A cysteine, one of an adjacent pair in a glycine-rich loop, marks one end of the binding site on this FeS cluster biogenesis domain-containing protein from Halomonas. Every structure and outcome here is computed, so experiments might show different effects on binding.

Target: MSENPIEITPAAAAHIKDNGGVVTVRLAPRHGCCGGVASLAIAEPRAPDVPADYANFDLGGIRLFIAHELVGEGLRIDCEGWWKLRRLYVDGAAVQTPRQH

Starting minibinder: HKYRYPRIIFTPKGKKRPIRFSVKTPSKNVALKIKVSKSGSYEFEEEDDGNTATLRAKGDGVDKTIVIYMKDGYLVLKIYDKNDNQIDKISFPL

Structure prediction before any mutation:
Amino acid sequence: MSENPIEITPAAAAHIKDNGGVVTVRLAPRHGCCGGVASLAIAEPRAPDVPADYANFDLGGIRLFIAHELVGEGLRIDCEGWWKLRRLYVDGAAVQTPRQH
Amino acid sequence: HKYRYPRIIFTPKGKKRPIRFSVKTPSKNVALKIKVSKSGSYEFEEEDDGNTATLRAKGDGVDKTIVIYMKDGYLVLKIYDKNDNQIDKISFPL
Repeated sequence: MSENPIEITPAAAAHIKDNGGVVTVRLAPRHGCCGGVASLAIAEPRAPDVPADYANFDLGGIRLFIAHELVGEGLRIDCEGWWKLRRLYVDGAAVQTPRQH
Repeated sequence: HKYRYPRIIFTPKGKKRPIRFSVKTPSKNVALKIKVSKSGSYEFEEEDDGNTATLRAKGDGVDKTIVIYMKDGYLVLKIYDKNDNQIDKISFPL
């Protein structure tokens, strides 16, 4: 449980399995007006373009590819939307303010 | 009905250690509240006024302020240096 790379909700698992049983969690970079870059963690119901760039896991019949820096951070894959417009997203709700010493 | 907590990772120029945070975003209303997860040597100060959240990160030679708000379906980050000069603006569609 505590060693899981990322949590997958039942709704997300159902959607992933409906789309081939593979999910990628990656950083999606966005460039700012003035050269800065920040990334949003996202989940996609498919394999990554370059699988070697990712850690991979088998989680209850789901093949997970996940960016190394996101493994074990207490993140969660959830699903939103309606019927055919359902999509995955990464949720940081369970992430606590860490104690750094 | 659920809040979403998009996970954002911002690496200051010339640094290896990212500023990591999650932002509570409502599905319908404008009640933005930062939920911060930090790692390493950064010290964080945060506040929000319901529509705008502010995260200040200090340490490791970094002193940056990230102002966060929602506009037209985008999550917007404005980045300021220690002198309150805006040094960037980054937007994410949600």

The cysteines are C33 and C34 of the target. The binder's first strand pairs with the neighbouring target strand, R7 with A41 and I9 with S39, while its last strand lies against target R30 and the cysteine loop. Binder K2, R4 and R7 form salt bridges with target D78, E80 and E73, respectively. Each trial mutates the incumbent, the best design so far.

## Trial 1: L77Y/L94Y

Binder L77, in a strand, grazes target A38, and the terminal L94 grazes target L40 and R87. Carrying L77Y/L94Y, the binder is predicted to bind far worse than the incumbent. No reliable pose emerges. The larger rings may crowd these positions, though neither can be blamed individually.

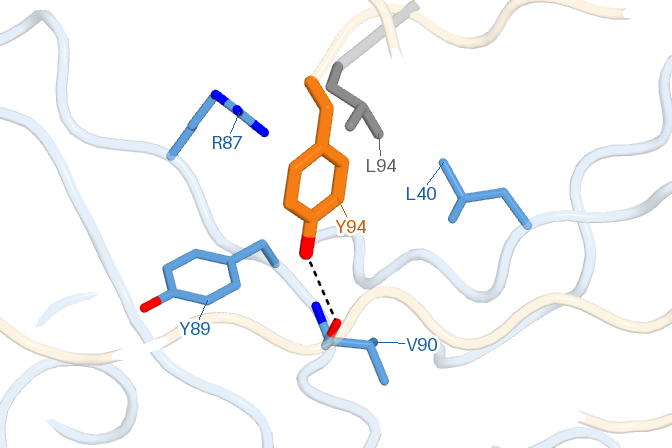
L94Y near target L40, R87, Y89 and V90, with the old side chain gray, the new one orange and target residues blue. Each close-up shows one of several predicted models, with close polar atoms joined by dashes; the text goes by what most predictions agree on, which may be fewer bonds.

## Trial 2: P6I/R20Y

The binder's loop residue P6 brushes target L40 and V90, while R20 hydrogen-bonds to the target's E69 backbone and pairs with E73. This variant is predicted to bind much more loosely, and its placement is uncertain. Tyrosine cannot supply the salt bridge, and losing proline may relax the approach to the first strand.

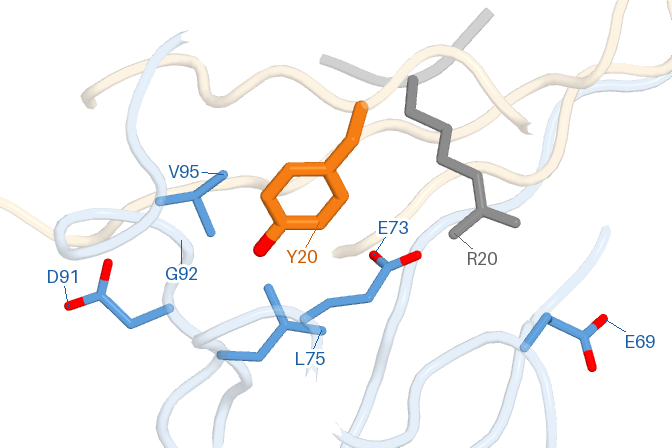
R20Y overlaid on the earlier pose, near target E69, E73 and L75.

## Trial 3: F10R/S91G

Binder F10 rests on target A38, and the S91 backbone hydrogen-bonds to target R30. In the F10R/S91G variant, the binder's predicted hold is about unchanged, so the incumbent stays. The pose differs, however: R10 finds no lasting partner and G91 only skims target R30. The tie therefore says little about what the original interface tolerates.

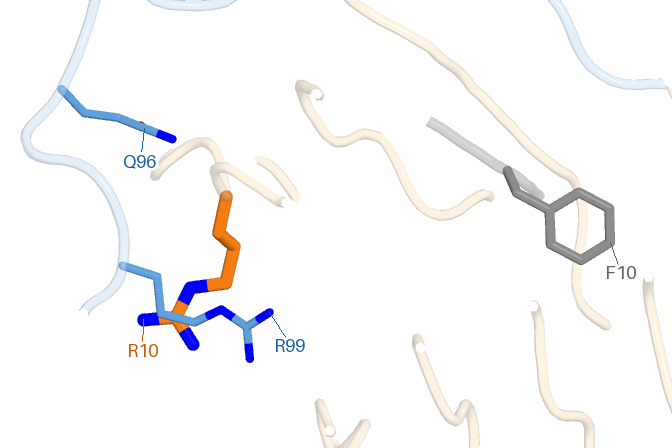
F10R near target Q96 and R99, with the old binder overlaid on the new pose.

## Trial 4: R4K/F10I/P93G

Binder R4 pairs with target E80 and lies against Y89, close to the like-charged R87. Binder F10 and P93 contact target A38 and R30, respectively. Following these mutations, the modelled complex is far less stable and has no dependable pose. Lysine preserves the charge, but shorter side chains and a more flexible tail may together give up too much packing.

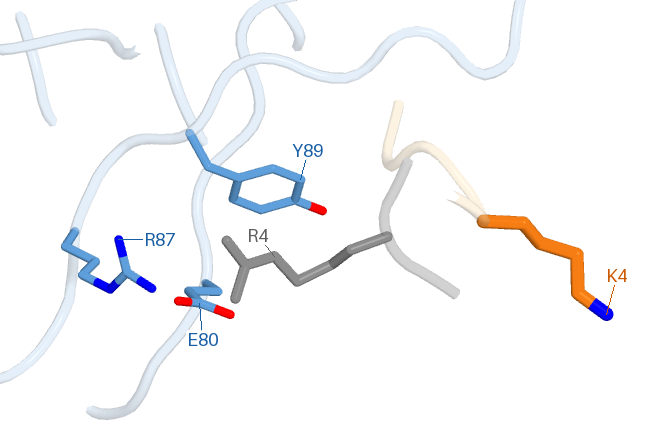
R4K overlaid on the earlier pose, beside target E80, R87 and Y89.

## Trial 5: S22T/V30I

Binder S22, in the second strand, grazes target G92, while loop residue V30 has no regular target contact. Carrying S22T/V30I, the binder is impaired in predicted binding. T22 packs on target G92 and I30 stays off the interface, but backbone hydrogen bonds disappear between binder Y5, K89 and S91 and target D91, C33 and R30, respectively. Those losses may outweigh the added packing.

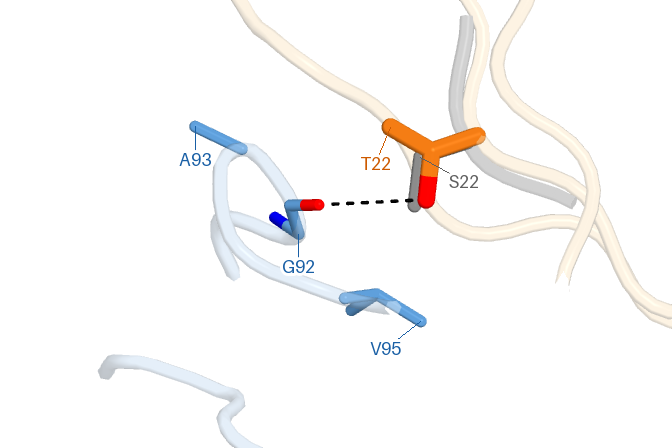
S22T beside target G92, A93 and V95.

## Trial 6: R4L/R7Y/I9E

Binder R4 and R7 form salt bridges with target E80 and E73. R7 also lies on target A41 and L75, and binder I9 on target L27. The variant is predicted to bind much more loosely, with no settled pose. Removing two positive charges and placing a carboxylate by a leucine probably suits this acidic and greasy surface poorly.

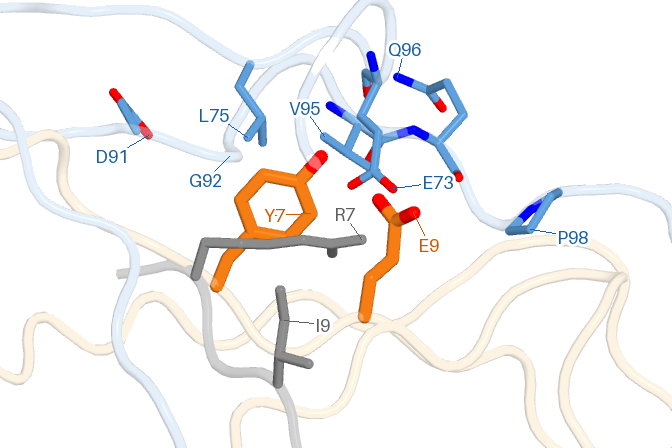
R7Y and I9E overlaid on the earlier pose, with target E73, L75, D91 and G92.

## Trial 7: R7T/I8Q/V36T

Binder R7 reaches target A41, L75 and E73, binder I8 packs on target L40, and V36 has no persistent contact. In this variant, the computed hold is far weaker and the docking is unresolved. Threonine lacks arginine's reach and charge, and glutamine is a polar partner for leucine; either could contribute.

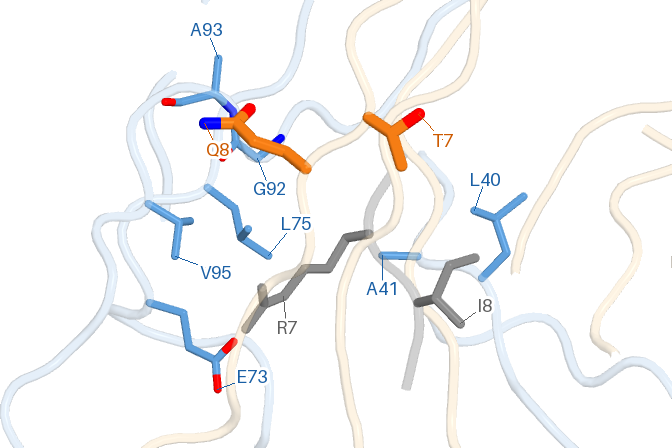
R7T and I8Q overlaid on the earlier pose, near target L40, A41, E73 and L75.

## Trial 8: I87L/L94E

Binder I87, in the last strand, barely reaches target C34, and L94 skims target L40 and R87. Following I87L/L94E, the complex is predicted to be more stable, and this becomes the incumbent.

L87 packs on target C34 and G35, whereas E94 only brushes target E80 and R87. Binder F10 gains target G35 and G36, and T11 extends the strand pairing to target V37. Some contacts lapse, including binder D88 with target C34, K89 with C33, and I90 with V37. Leucine branches farther from the backbone than isoleucine and may fit the loop better, though the mutations are not tested separately here.

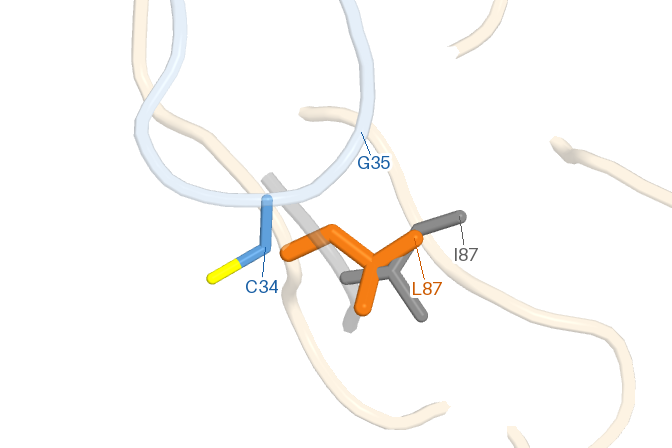
I87L beside target C34 and G35.

## Trial 9: D48S/E94L

Binder D48 lies in a strand with no steady target contact, and E94 sits loosely by target E80 and R87. Carrying D48S/E94L, the binder improves in predicted binding and takes over as incumbent. The restored L94 now packs on target L40, and its backbone hydrogen-bonds to target R87. S48 remains off the interface, so the hydrophobic contact is the likelier explanation, although an indirect effect of serine is possible.

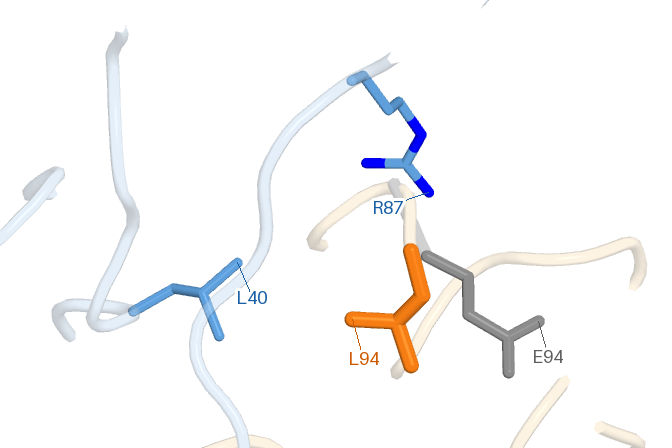
E94L beside target L40 and R87.

## Trial 10: P12S/F92Y/L94M

Binder P12 brushes target G35 and G36, F92 lies across target R30, A38, S39 and L40, and L94 also packs on L40. The variant is expected to bind far more loosely and yields no trustworthy pose. A hydroxyl at position 92 may be hard to accommodate, while the other mutations add flexibility.

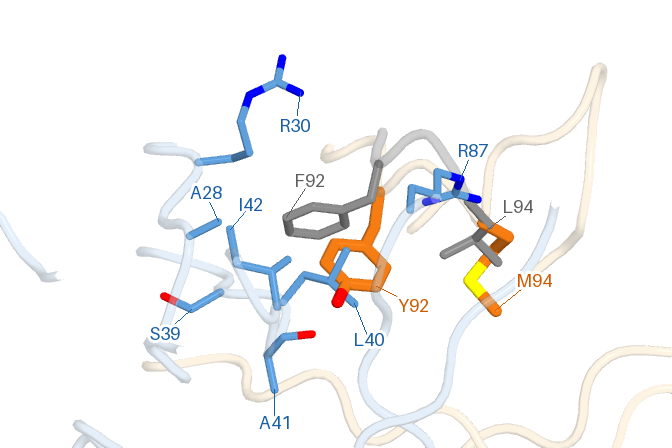
F92Y and L94M overlaid on the earlier pose, near target R30, S39, L40 and R87.

## Trial 11: F10M/K13N/F92L

Binder F10 covers target G35 through A38, and F92 spans target R30 to L40. The binder's loop residue K13 packs on target C34 and G35, sharing a backbone hydrogen bond with G35. In this variant, the predicted hold is much weaker. The binder docks differently, with M10 on target Q96, N13 grazing H101, and L92 keeping only R30 and A38. The broad phenylalanine rings may help anchor the incumbent's pose.

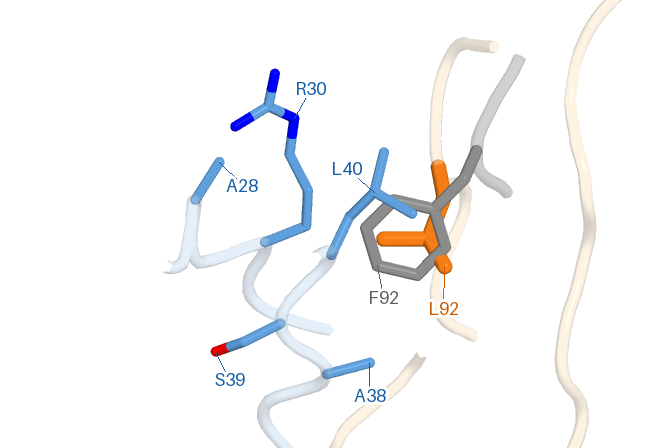
F92L with target R30, A38, S39 and L40.

## Trial 12: F10R/I90L/F92L

Binder F10, I90 and F92 all meet target A38, and I90 also touches target R30 and G32. Following these mutations, the computed complex is far less stable, with no clear pose. Reshaping the whole hydrophobic cluster while adding a charge probably disrupts its fit. F10R was part of a tie earlier, but with a different companion mutation and parent design.

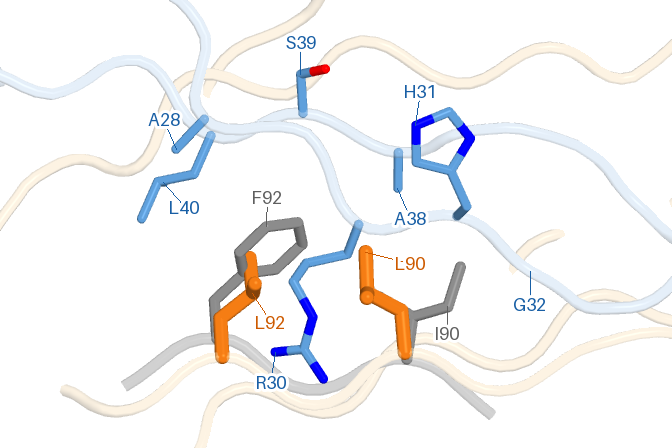
I90L and F92L overlaid on the earlier pose, around target R30, G32, A38 and L40.

## Trial 13: F10Y/V30I/L87I

Binder F10 and L87 both pack against the target's cysteine loop, while V30 sits away from the interface. Carrying these mutations, the binder is severely impaired in predicted binding. Y10 keeps only target A38, I87 barely reaches C34, and binder K13 loses target C34 and G35. I30 still makes no lasting contact. The retreat from the loop fits a preference for leucine at 87, though the other mutations may share responsibility.

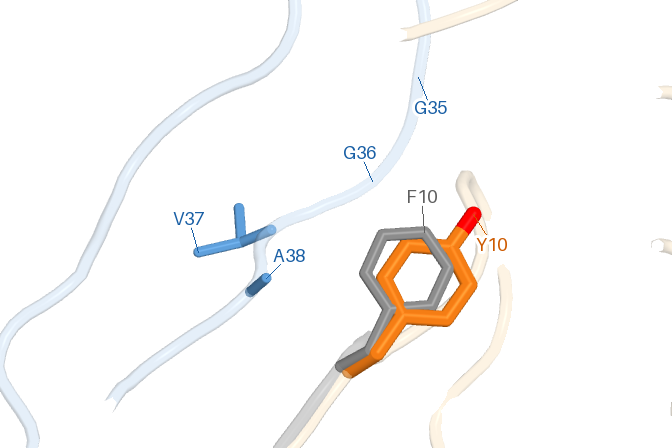
F10Y beside target G35, G36, V37 and A38.

## Trial 14: R4I/R7M

In the incumbent, binder R4 lies on target Y89 near R87, and R7 engages target A41, L75 and E73. The variant is predicted to bind much more loosely. The pose shifts: I4 has no steady partner, M7 skims target G92, and binder Y5 loses target G92 and A93. Binder K28 picks up a salt bridge with target E80, though near the like-charged R87. Hydrophobic bulk apparently cannot replace this pair of arginines.

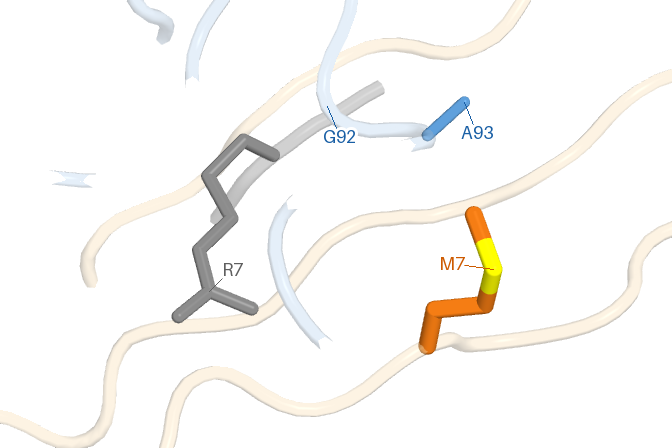
R7M near target G92 and A93, with the old binder overlaid on the new pose.

## Trial 15: I9F/K35T

Binder I9 packs on target L27 and pairs with the S39 backbone, while strand residue K35 hydrogen-bonds to the target's V95 backbone. In the I9F/K35T variant, the modelled hold is essentially unchanged, and the incumbent remains. F9 keeps the old contacts and adds target E69 and L70, and binder Y5 gains packing on target D91. However, T35 loses its partner and binder K13 leaves target C34, so gains and losses may cancel.

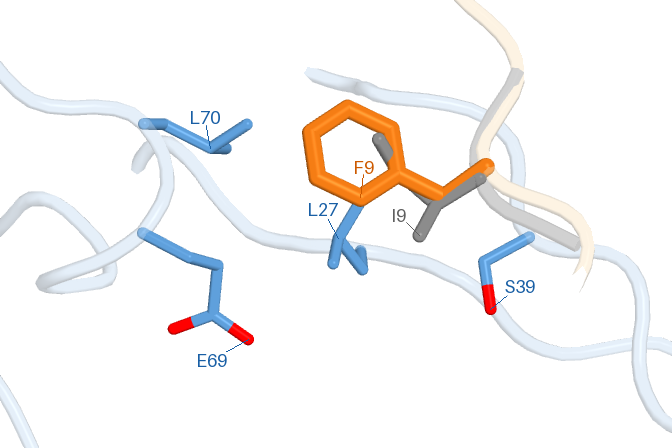
I9F among target L27, S39, E69 and L70.

## Trial 16: Y5S/F10Y/P12Y

Binder Y5 makes backbone hydrogen bonds with target D91 and G92 and packs on G92 and A93. Binder F10 covers target G35 through A38, and P12 brushes G35 and G36. Following these mutations, the complex is predicted to be much less stable.

S5 keeps the hydrogen bonds but packs only on target D91. Y10 loses target G35, Y12 remains peripheral, and binder K13 and L87 both leave target C34. As in the other F10Y variant, the loop contacts erode, hinting that the hydroxyl fits poorly.

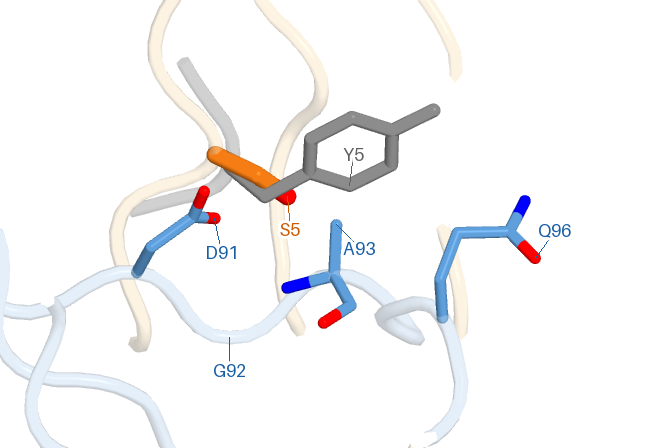
Y5S beside target D91, G92 and A93.

## Trial 17: S22T/K71E/Y80F

Binder S22 grazes target G92 and V95, while strand residues K71 and Y80 have no steady target contact. Carrying S22T/K71E/Y80F, the binder improves in predicted binding and becomes the incumbent. T22 packs on target G92, binder Y5 gains packing on target D91, and E71 and F80 remain off the interface. S22T made the same contact in a weaker variant earlier, so the contacts alone do not explain this gain.

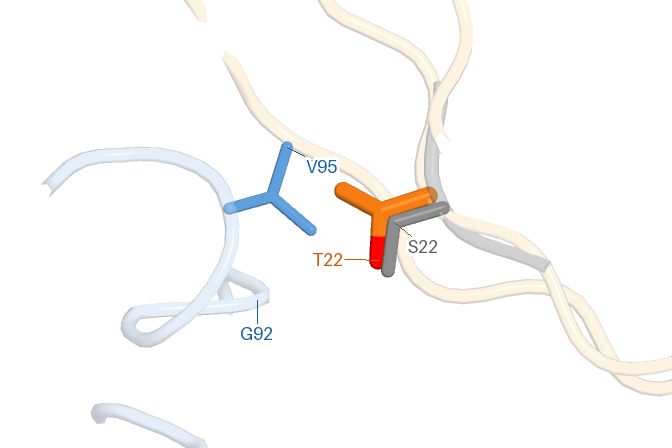
S22T beside target G92 and V95.

## Trial 18: I9V/K13S/S91A

Binder I9 engages target L27 and S39, K13 holds target C34 and G35, and the S91 backbone bonds to target R30. The variant is predicted to bind far more loosely. In an altered pose, A91 retains the backbone bond, but V9 and S13 have no consistent partners. Shortening both side chains may loosen the first strand and its adjoining loop.

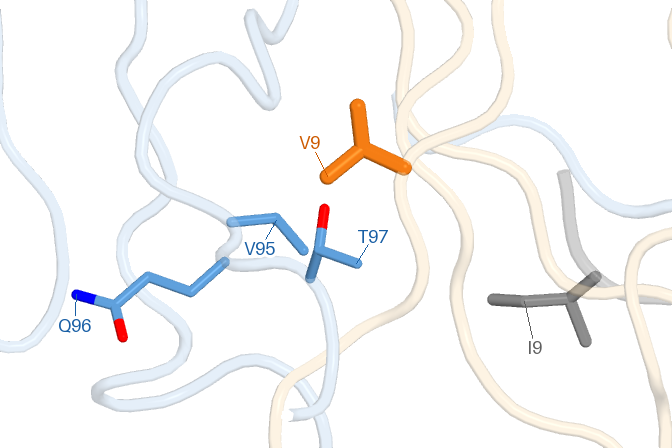
I9V near target V95, Q96 and T97, with the old binder overlaid on the new pose.

## The resulting design

The best design is the incumbent from trial 17, carrying S22T/D48S/K71E/Y80F/I87L, with L94 restored. It has a confidently modelled interface and is predicted to bind far better than the start.

Final binder: HKYRYPRIIFTPKGKKRPIRFTVKTPSKNVALKIKVSKSGSYEFEEESDGNTATLRAKGDGVDKTIVIYMEDGYLVLKIFDKNDNQLDKISFPL

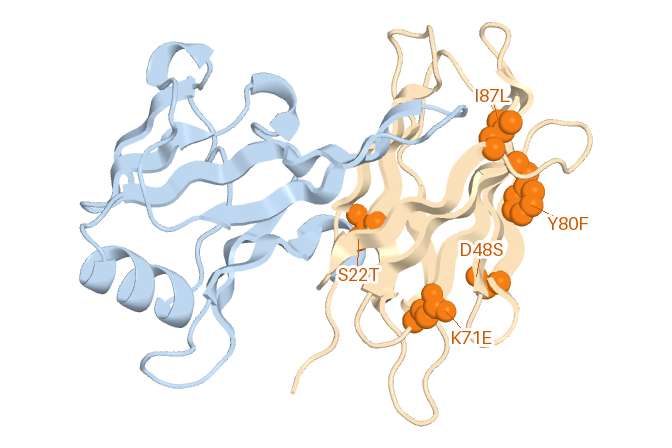
The final complex, with the target pale blue, the binder pale orange and side chains that differ from the start as orange spheres.

## What this target wants

The predictions favor a binder strand paired with target V37, S39 and A41 through binder T11, I9 and R7. They also favor close cover of the cysteine loop by phenylalanine at binder position 10, lysine at 13 and leucine at 87, with binder D88 hydrogen-bonding to the loop's backbone.

Hydrophobic side chains suit the target's A38 and L40, served by binder I8, I90, F92 and L94. Against target L27, binder position 9 appears to accept isoleucine or phenylalanine. Positive charges at binder positions 2, 4, 7 and 20 complement target D78, E80 and E73, while binder Y5 and T22 sit against the target around G92.

The predictions disfavor stripping those arginines, putting polar groups on the hydrophobic patch, shrinking F92, or using tyrosine at position 10. Because every trial combines mutations, these preferences are inferred from groups of changes, and no single substitution is proven responsible.